Scientist: The target is a plasmid stabilization system protein from Sphaerospermopsis, or possibly one domain of it: MNIAWTPKSLRSFKRLIRKYPNLRPLIEQTLLQLAEDPFYPSLRTHKLKGELANVWSCSIDYNYRILFEFVENTEDQQEAILLLNLGTHDEVY

The starting binder is a nanobody, numbered sequentially along its chain: QVQLQESGGGLVQAGGSLRLSCAASAAIFNAYMIGWYRQAPGKERAAAAAAWRDGSTYAADSVKGRFTISRDNAKNTVYLQMNSLKPEDTAVYYCAALELGPRIRAYWGQGTQVTVSS

Computed backbone of the complex, before any changes:
Amino acid sequence: MNIAWTPKSLRSFKRLIRKYPNLRPLIEQTLLQLAEDPFYPSLRTHKLKGELANVWSCSIDYNYRILFEFVENTEDQQEAILLLNLGTHDEVY
Amino acid sequence: QVQLQESGGGLVQAGGSLRLSCAASAAIFNAYMIGWYRQAPGKERAAAAAAWRDGSTYAADSVKGRFTISRDNAKNTVYLQMNSLKPEDTAVYYCAALELGPRIRAYWGQGTQVTVSS
Repeated sequence: MNIAWTPKSLRSFKRLIRKYPNLRPLIEQTLLQLAEDPFYPSLRTHKLKGELANVWSCSIDYNYRILFEFVENTEDQQEAILLLNLGTHDEVY
Repeated sequence: QVQLQESGGGLVQAGGSLRLSCAASAAIFNAYMIGWYRQAPGKERAAAAAAWRDGSTYAADSVKGRFTISRDNAKNTVYLQMNSLKPEDTAVYYCAALELGPRIRAYWGQGTQVTVSS
């Protein structure tokens, strides 16, 4: 499945890997799994409620999350993932 | 189109060594990261080792000191040297690459079986 950055998610990624180098392999493993199967069990993917009704969350580890949505890729009409933010639970909610 | 191809798996006695190879296309060899992932029977697939384009490497705690990842630029090949193998290392080993351009693209090989007998 194709994955795309937003400006916010790209900035968050760059900040996190610079500040926390040990988080780098965990984020990248999560991106690999998300691209292959967004509902792979270890991701703990779930849909958010309320104001964020079209937003999904998956786990990088206990503390860190990726927020994303499913979108239609306009070039091939295939479903794709748009990354909205990365960070700790408190940072992304 | 095949962009990553693993080879070098097989049966080996505990305490032995094995080297896995991941042949990458020229376009994928210089990806942001190329790594090795493994899936043991009844377990989830997990990272074993990774190499980044800047030359840095990673090894999971369970294999640190035993597994070494390396690159051969002339052959566009990434290797996983596995020493002091244990039965717990029995798994299907996958090569994977991650591109982090404007779009994130993931590539997986088909996997190669490694079996470590006691």

Where does it sit?

Colleague: On a target surface combining helical residues, including F13, R24, E28, L31 and L32, with the strand residues I3, W5 and L83. The binder's CDR3 runs alongside target I3, CDR1 and CDR2 face target R24 and E28, and the framework reaches target E36 and Y40. Every structure and binding effect here is predicted; none of these binders has been made or tested.

Scientist: What happens with Y58W in CDR2 and G101N in CDR3?

Colleague: The variant outperforms the starting design by a wide margin in silico and becomes the parent sequence. W58 rests on target P25 as tyrosine did, perhaps covering more of it. N101 gives up glycine's backbone hydrogen bond to target W5, but binder L100 forms one instead. Binder I104 also reaches target L83, while binder D54 loses its salt bridge to target R24. This comparison cannot divide the credit between the substitutions.

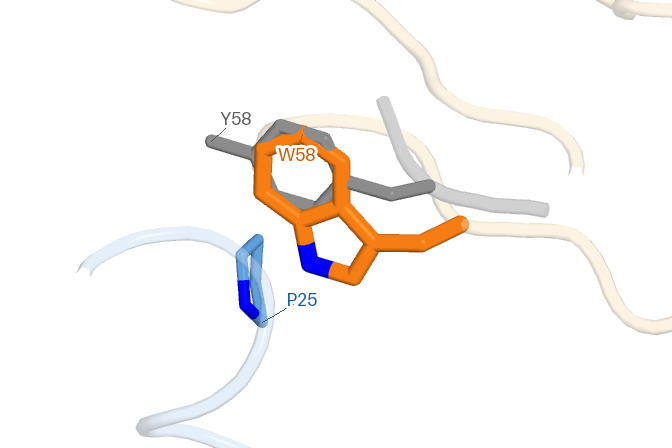
Y58W beside target P25, with the old side chain gray, the new one orange and target residues blue. Only one of the repeated predictions is pictured each time, with dashes for its possible hydrogen bonds; the text follows the consensus of the predictions, so the two can differ.

Scientist: And L98F, in CDR3?

Colleague: It is expected to reduce affinity sharply. Leucine lies against target E28 and L32, whereas phenylalanine leaves no reliable binding pose. The rigid ring may be too bulky there.

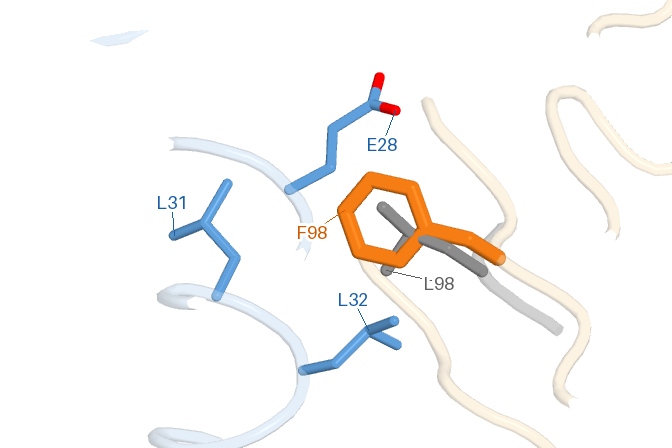
L98F with target E28, L31 and L32.

Scientist: What about L100T, further along that loop?

Colleague: It underperforms in silico. Threonine keeps the backbone hydrogen bond to target W5 but loses leucine's packing against target W5 and F13, and binder I104 slips off target L83. A short, polar side chain probably covers those aromatics poorly.

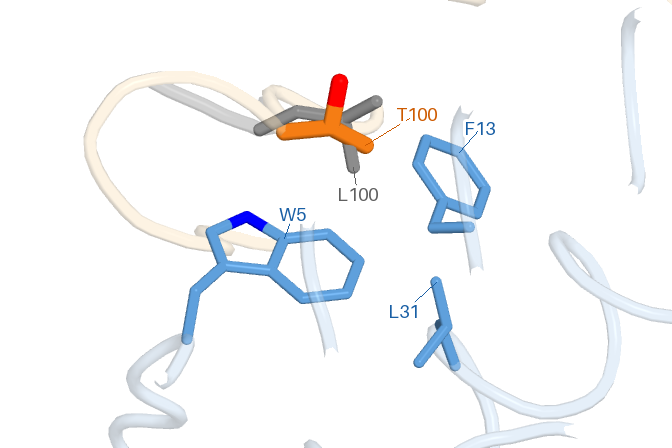
L100T with target W5, F13 and L31.

Scientist: How does R103T, also in CDR3, fare?

Colleague: It is expected to enhance affinity, so it joins the parent sequence. Arginine only grazes target N2 and I3, and threonine only grazes target I3 and A4, so contacts don't explain the gain. Threonine's liking for extended backbones might suit a stretch lying beside a target strand.

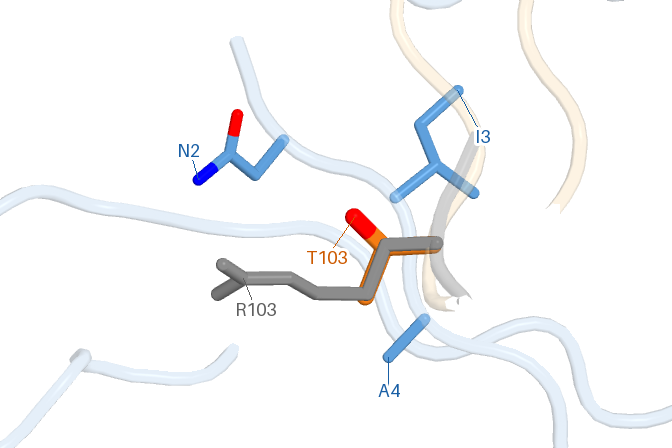
R103T with target N2, I3 and A4.

Scientist: What does L98D do?

Colleague: The variant badly underperforms in silico, with no dependable pose. Aspartate would take hydrophobic cover away from target L32 and put a negative charge beside target E28, both plausible penalties.

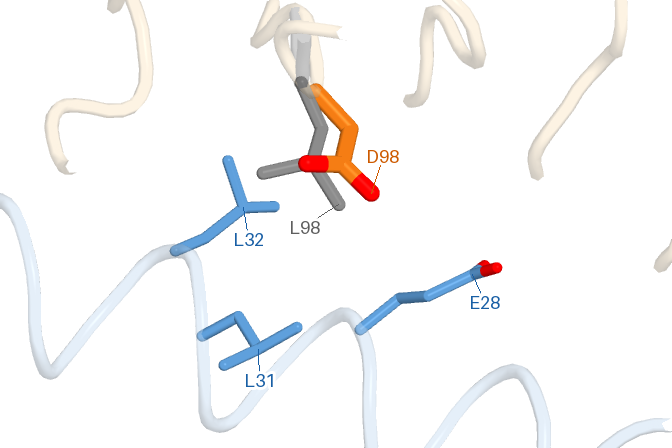
L98D laid onto the earlier design's pose, with target E28, L31 and L32.

Scientist: And L98F together with L100M?

Colleague: A large reduction in affinity is expected. The leucines' contacts with target E28, L32, W5 and F13 give way to an uncertain pose. L98F does that alone, so we learn little about methionine.

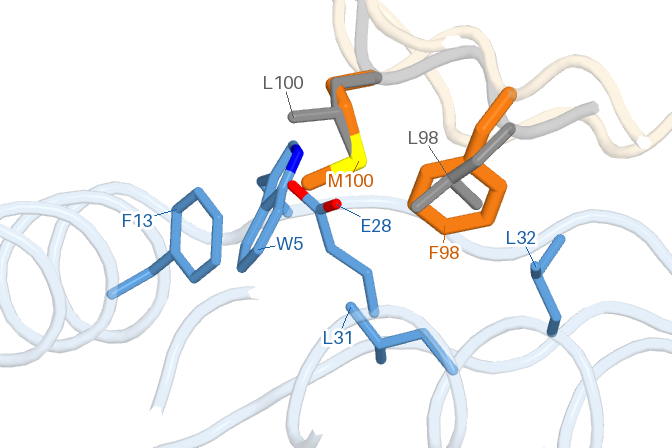
L98F and L100M with target W5, F13, E28, L31 and L32.

Scientist: What about L100E?

Colleague: In silico it underperforms severely, and the binder cannot be placed with confidence. Leucine offers target F13 a nonpolar surface, while glutamate would bring a charge that is probably costly to bury there.

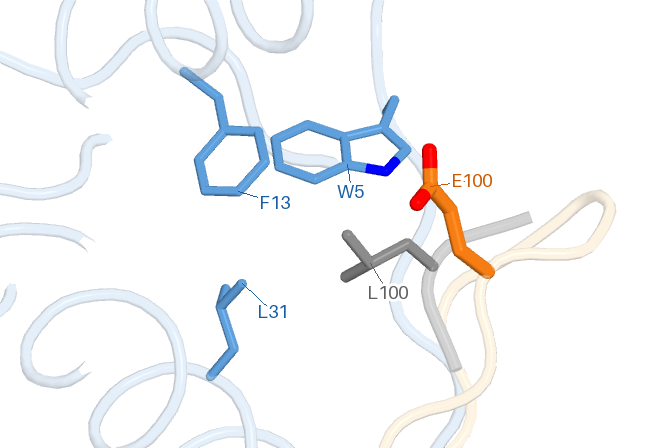
L100E with target W5, F13 and L31.

Scientist: How does W52E, in CDR2, compare?

Colleague: It performs about the same in silico, and the parent sequence stays. Tryptophan lies against target R24 and E28 and hydrogen-bonds to the latter. Glutamate forms a salt bridge with target R24 but sits near the like charge of target E28. Binder D54 regains its bridge to target R24, binder M33 meets target E28, and binder Y32 touches target F13 but loses its hydrogen bond to target E28. Gains and losses seem to cancel.

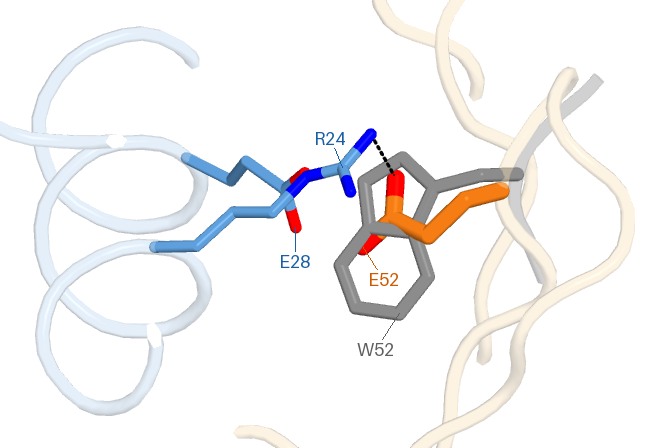
W52E with target R24 and E28.

Scientist: And A97G with L100Q, both in CDR3?

Colleague: The pair is expected to reduce affinity greatly, and no convincing pose emerges. Binder A97 only skims target L32, but glycine could loosen the loop, while glutamine puts a polar group where leucine meets target F13. Either could be responsible.

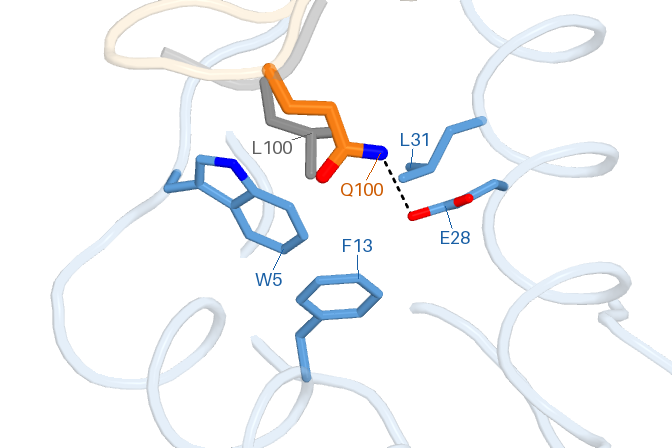
L100Q with target W5, F13, E28 and L31.

Scientist: What happens with Y32F, in CDR1?

Colleague: It strongly underperforms in silico. The ring still packs against target R24 and E28, but tyrosine's hydrogen bonds to them disappear. The framework contacts also shift a little, though the likeliest cause is the missing hydroxyl between these charged residues.

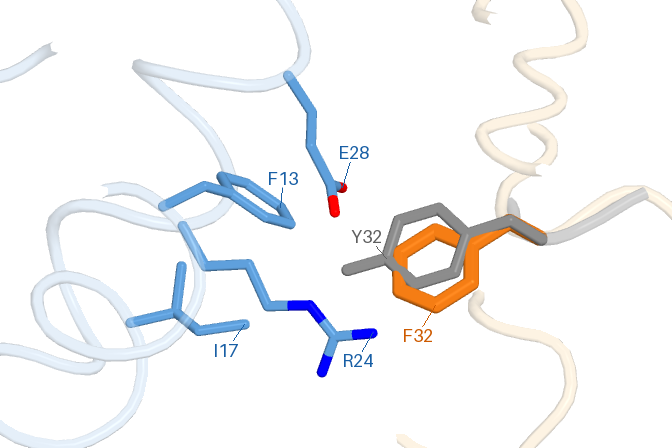
Y32F with target F13, I17, R24 and E28.

Scientist: What about I104L and R105K, in CDR3?

Colleague: Together they are expected to reduce affinity. Leucine keeps isoleucine's backbone pairing with target I3 and its packing on target I3, W5 and L31, but misses target L83. Lysine loses arginine's faint touch on target N2. The lost packing looks more important, though this variant cannot establish that.

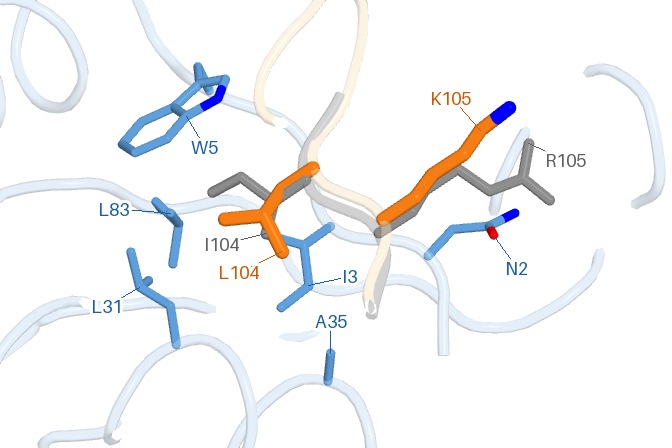
I104L and R105K with target N2, I3, W5, L31, A35 and L83.

Scientist: And Y32F with A106W, in CDR3?

Colleague: That variant falls far short, underperforming in silico with no trustworthy pose. It removes the hydroxyl serving target R24 and E28 and puts a large ring where alanine sits against target L32. Y32F alone keeps a pose, so crowding by tryptophan may add to the damage.

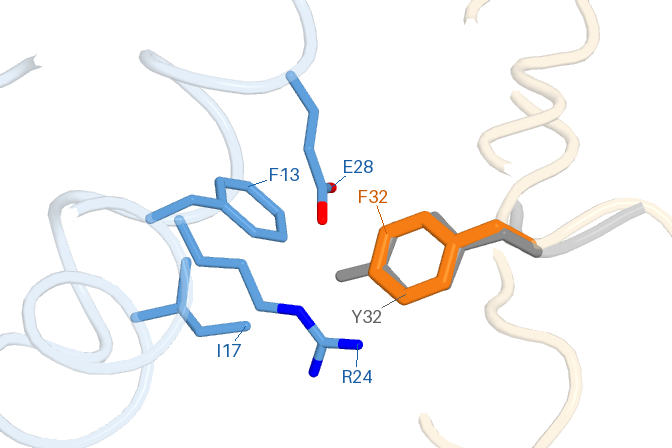
Y32F laid onto the earlier design's pose, with target F13, I17, R24 and E28.

Scientist: What does W58Y do?

Colleague: Going back to tyrosine is expected to reduce affinity. Both rings rest on target P25, so the contacts alone don't separate them. This isolates a benefit from W58, perhaps its broader face against the proline.

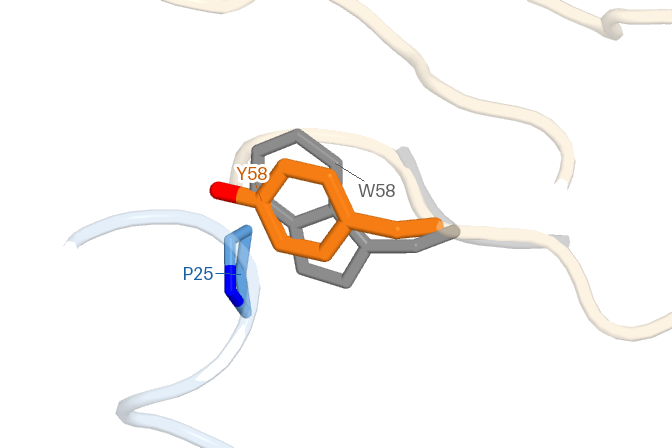
W58Y with target P25.

Scientist: How about L100A with T103N?

Colleague: They underperform heavily in silico, leaving the pose unresolved. Alanine is probably too short to replace leucine against target F13, and asparagine replaces a threonine that just brushes target I3 and A4. Their effects cannot be separated.

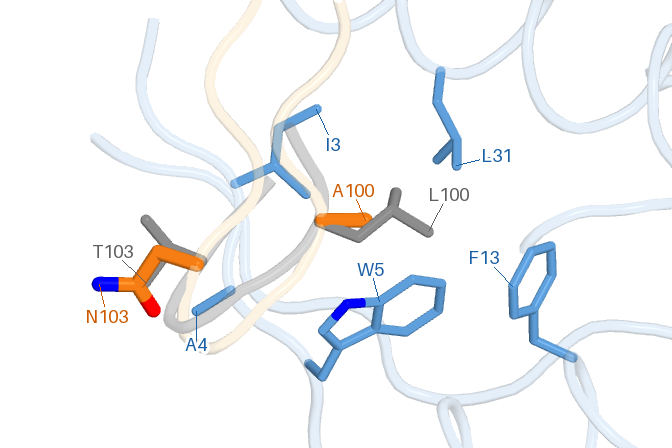
L100A and T103N with target I3, A4, W5, F13 and L31.

Scientist: And A31L, in CDR1, with N101G?

Colleague: Expected affinity is much reduced. Neither alanine nor leucine at binder position 31 holds a lasting contact, and nor does N101. Glycine takes back the backbone hydrogen bond to target W5, and binder L100 loses its own. Asparagine may therefore help by shaping the loop, but A31L could also contribute to the drop.

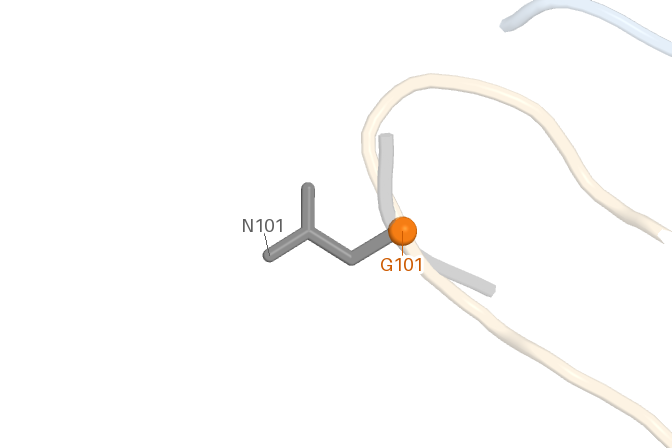
N101G, with no target residue close enough to be drawn.

Scientist: What about P102A with I104A, in CDR3?

Colleague: The variant underperforms drastically in silico and has no credible pose. Proline has little contact with target W5 but may stiffen the loop. Isoleucine nestles among target I3, W5, L31 and L83, where alanine would probably leave a cavity. Neither substitution can be blamed alone.

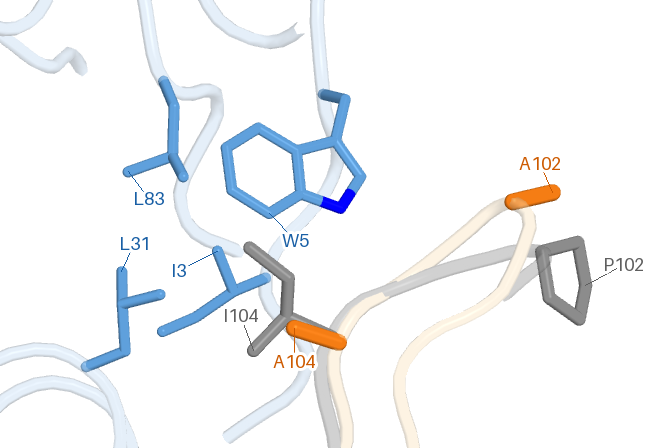
P102A and I104A with target I3, W5, L31 and L83.

Scientist: And I104L by itself?

Colleague: It is expected to reduce affinity, even without R105K. Again the backbone pairing with target I3 survives and the contact with target L83 goes. The two side chains are the same size, so the pocket appears to prefer isoleucine's branching.

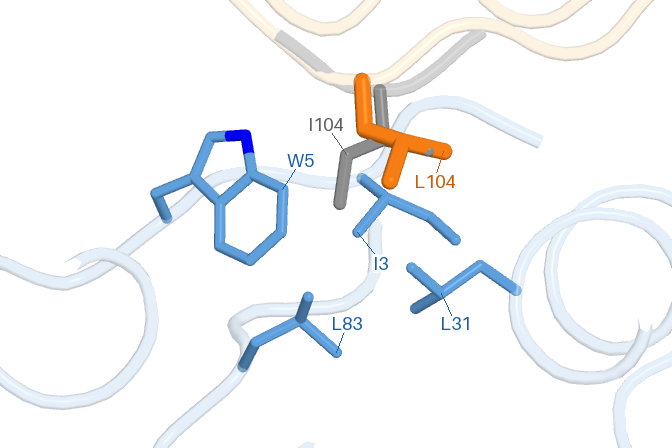
I104L with target I3, W5, L31 and L83.

Scientist: How does L100W fare?

Colleague: In silico it underperforms by a long way. Tryptophan packs on target W5 and F13, but leucine's backbone hydrogen bond to target W5 is lost. The larger side chain may push the loop out of position.

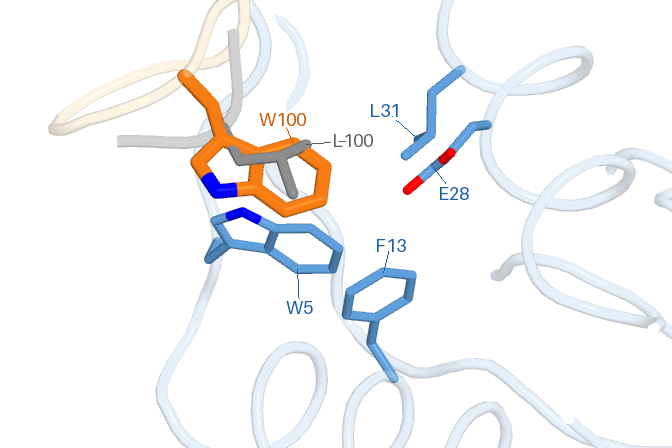
L100W with target W5, F13, E28 and L31.

Scientist: And W52R?

Colleague: It outperforms the parent sequence in silico and is carried forward. Arginine keeps the packing on target R24 and E28 and replaces tryptophan's hydrogen bond to target E28 with a salt bridge, despite the like charge of target R24. Binder L98 gains target L31, although binder A47 loses a backbone hydrogen bond to target Q29. Binder M33 and D54 gain the same contacts as with W52E. Arginine's edge may come from pairing with target E28 while preserving binder Y32's hydrogen bond to it.

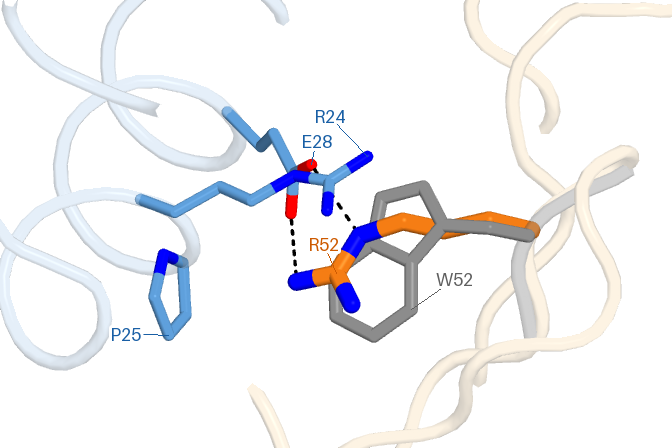
W52R with target R24, P25 and E28.

Scientist: Which design is best overall?

Colleague: The one carrying W52R, Y58W, G101N and R103T, which far outperforms the starting design in silico and has a confidently predicted interface. Its sequence is: QVQLQESGGGLVQAGGSLRLSCAASAAIFNAYMIGWYRQAPGKERAAAAAARRDGSTWAADSVKGRFTISRDNAKNTVYLQMNSLKPEDTAVYYCAALELNPTIRAYWGQGTQVTVSS

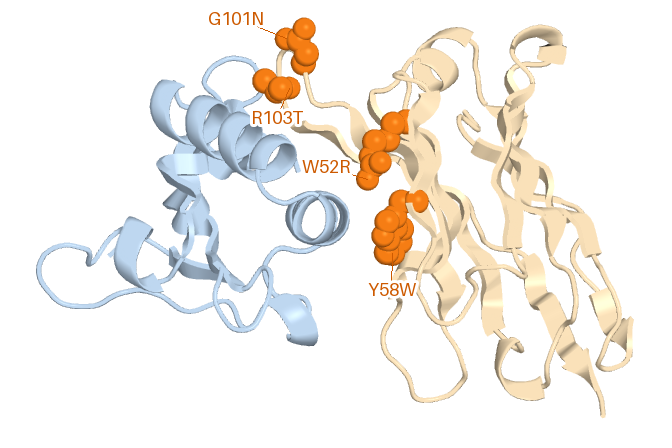
The final complex, with the target pale blue, the binder pale orange and side chains that differ from the start as orange spheres.

Scientist: So what does this target want from a binder?

Colleague: The predictions favor a closely fitted hydrophobic CDR3: L98 against target E28, L31 and L32, L100 against target W5 and F13, and I104 reaching target L83, with backbone hydrogen bonds to target I3 and W5. They favor threonine over arginine at binder position 103 and, less certainly, asparagine at 101.

Around target R24 and E28, they favor polar partners: the hydroxyl of binder Y32 and salt bridges from binder R52 and D54. Target P25 suits the broad ring of binder W58. Framework contacts with target L32, E36 and Y40 complete the interface, though no variant probes them.

The predictions argue against large rings or acidic side chains at binder positions 98 and 100, a short polar one at 100, leucine at 104, and removing the hydroxyl at 32.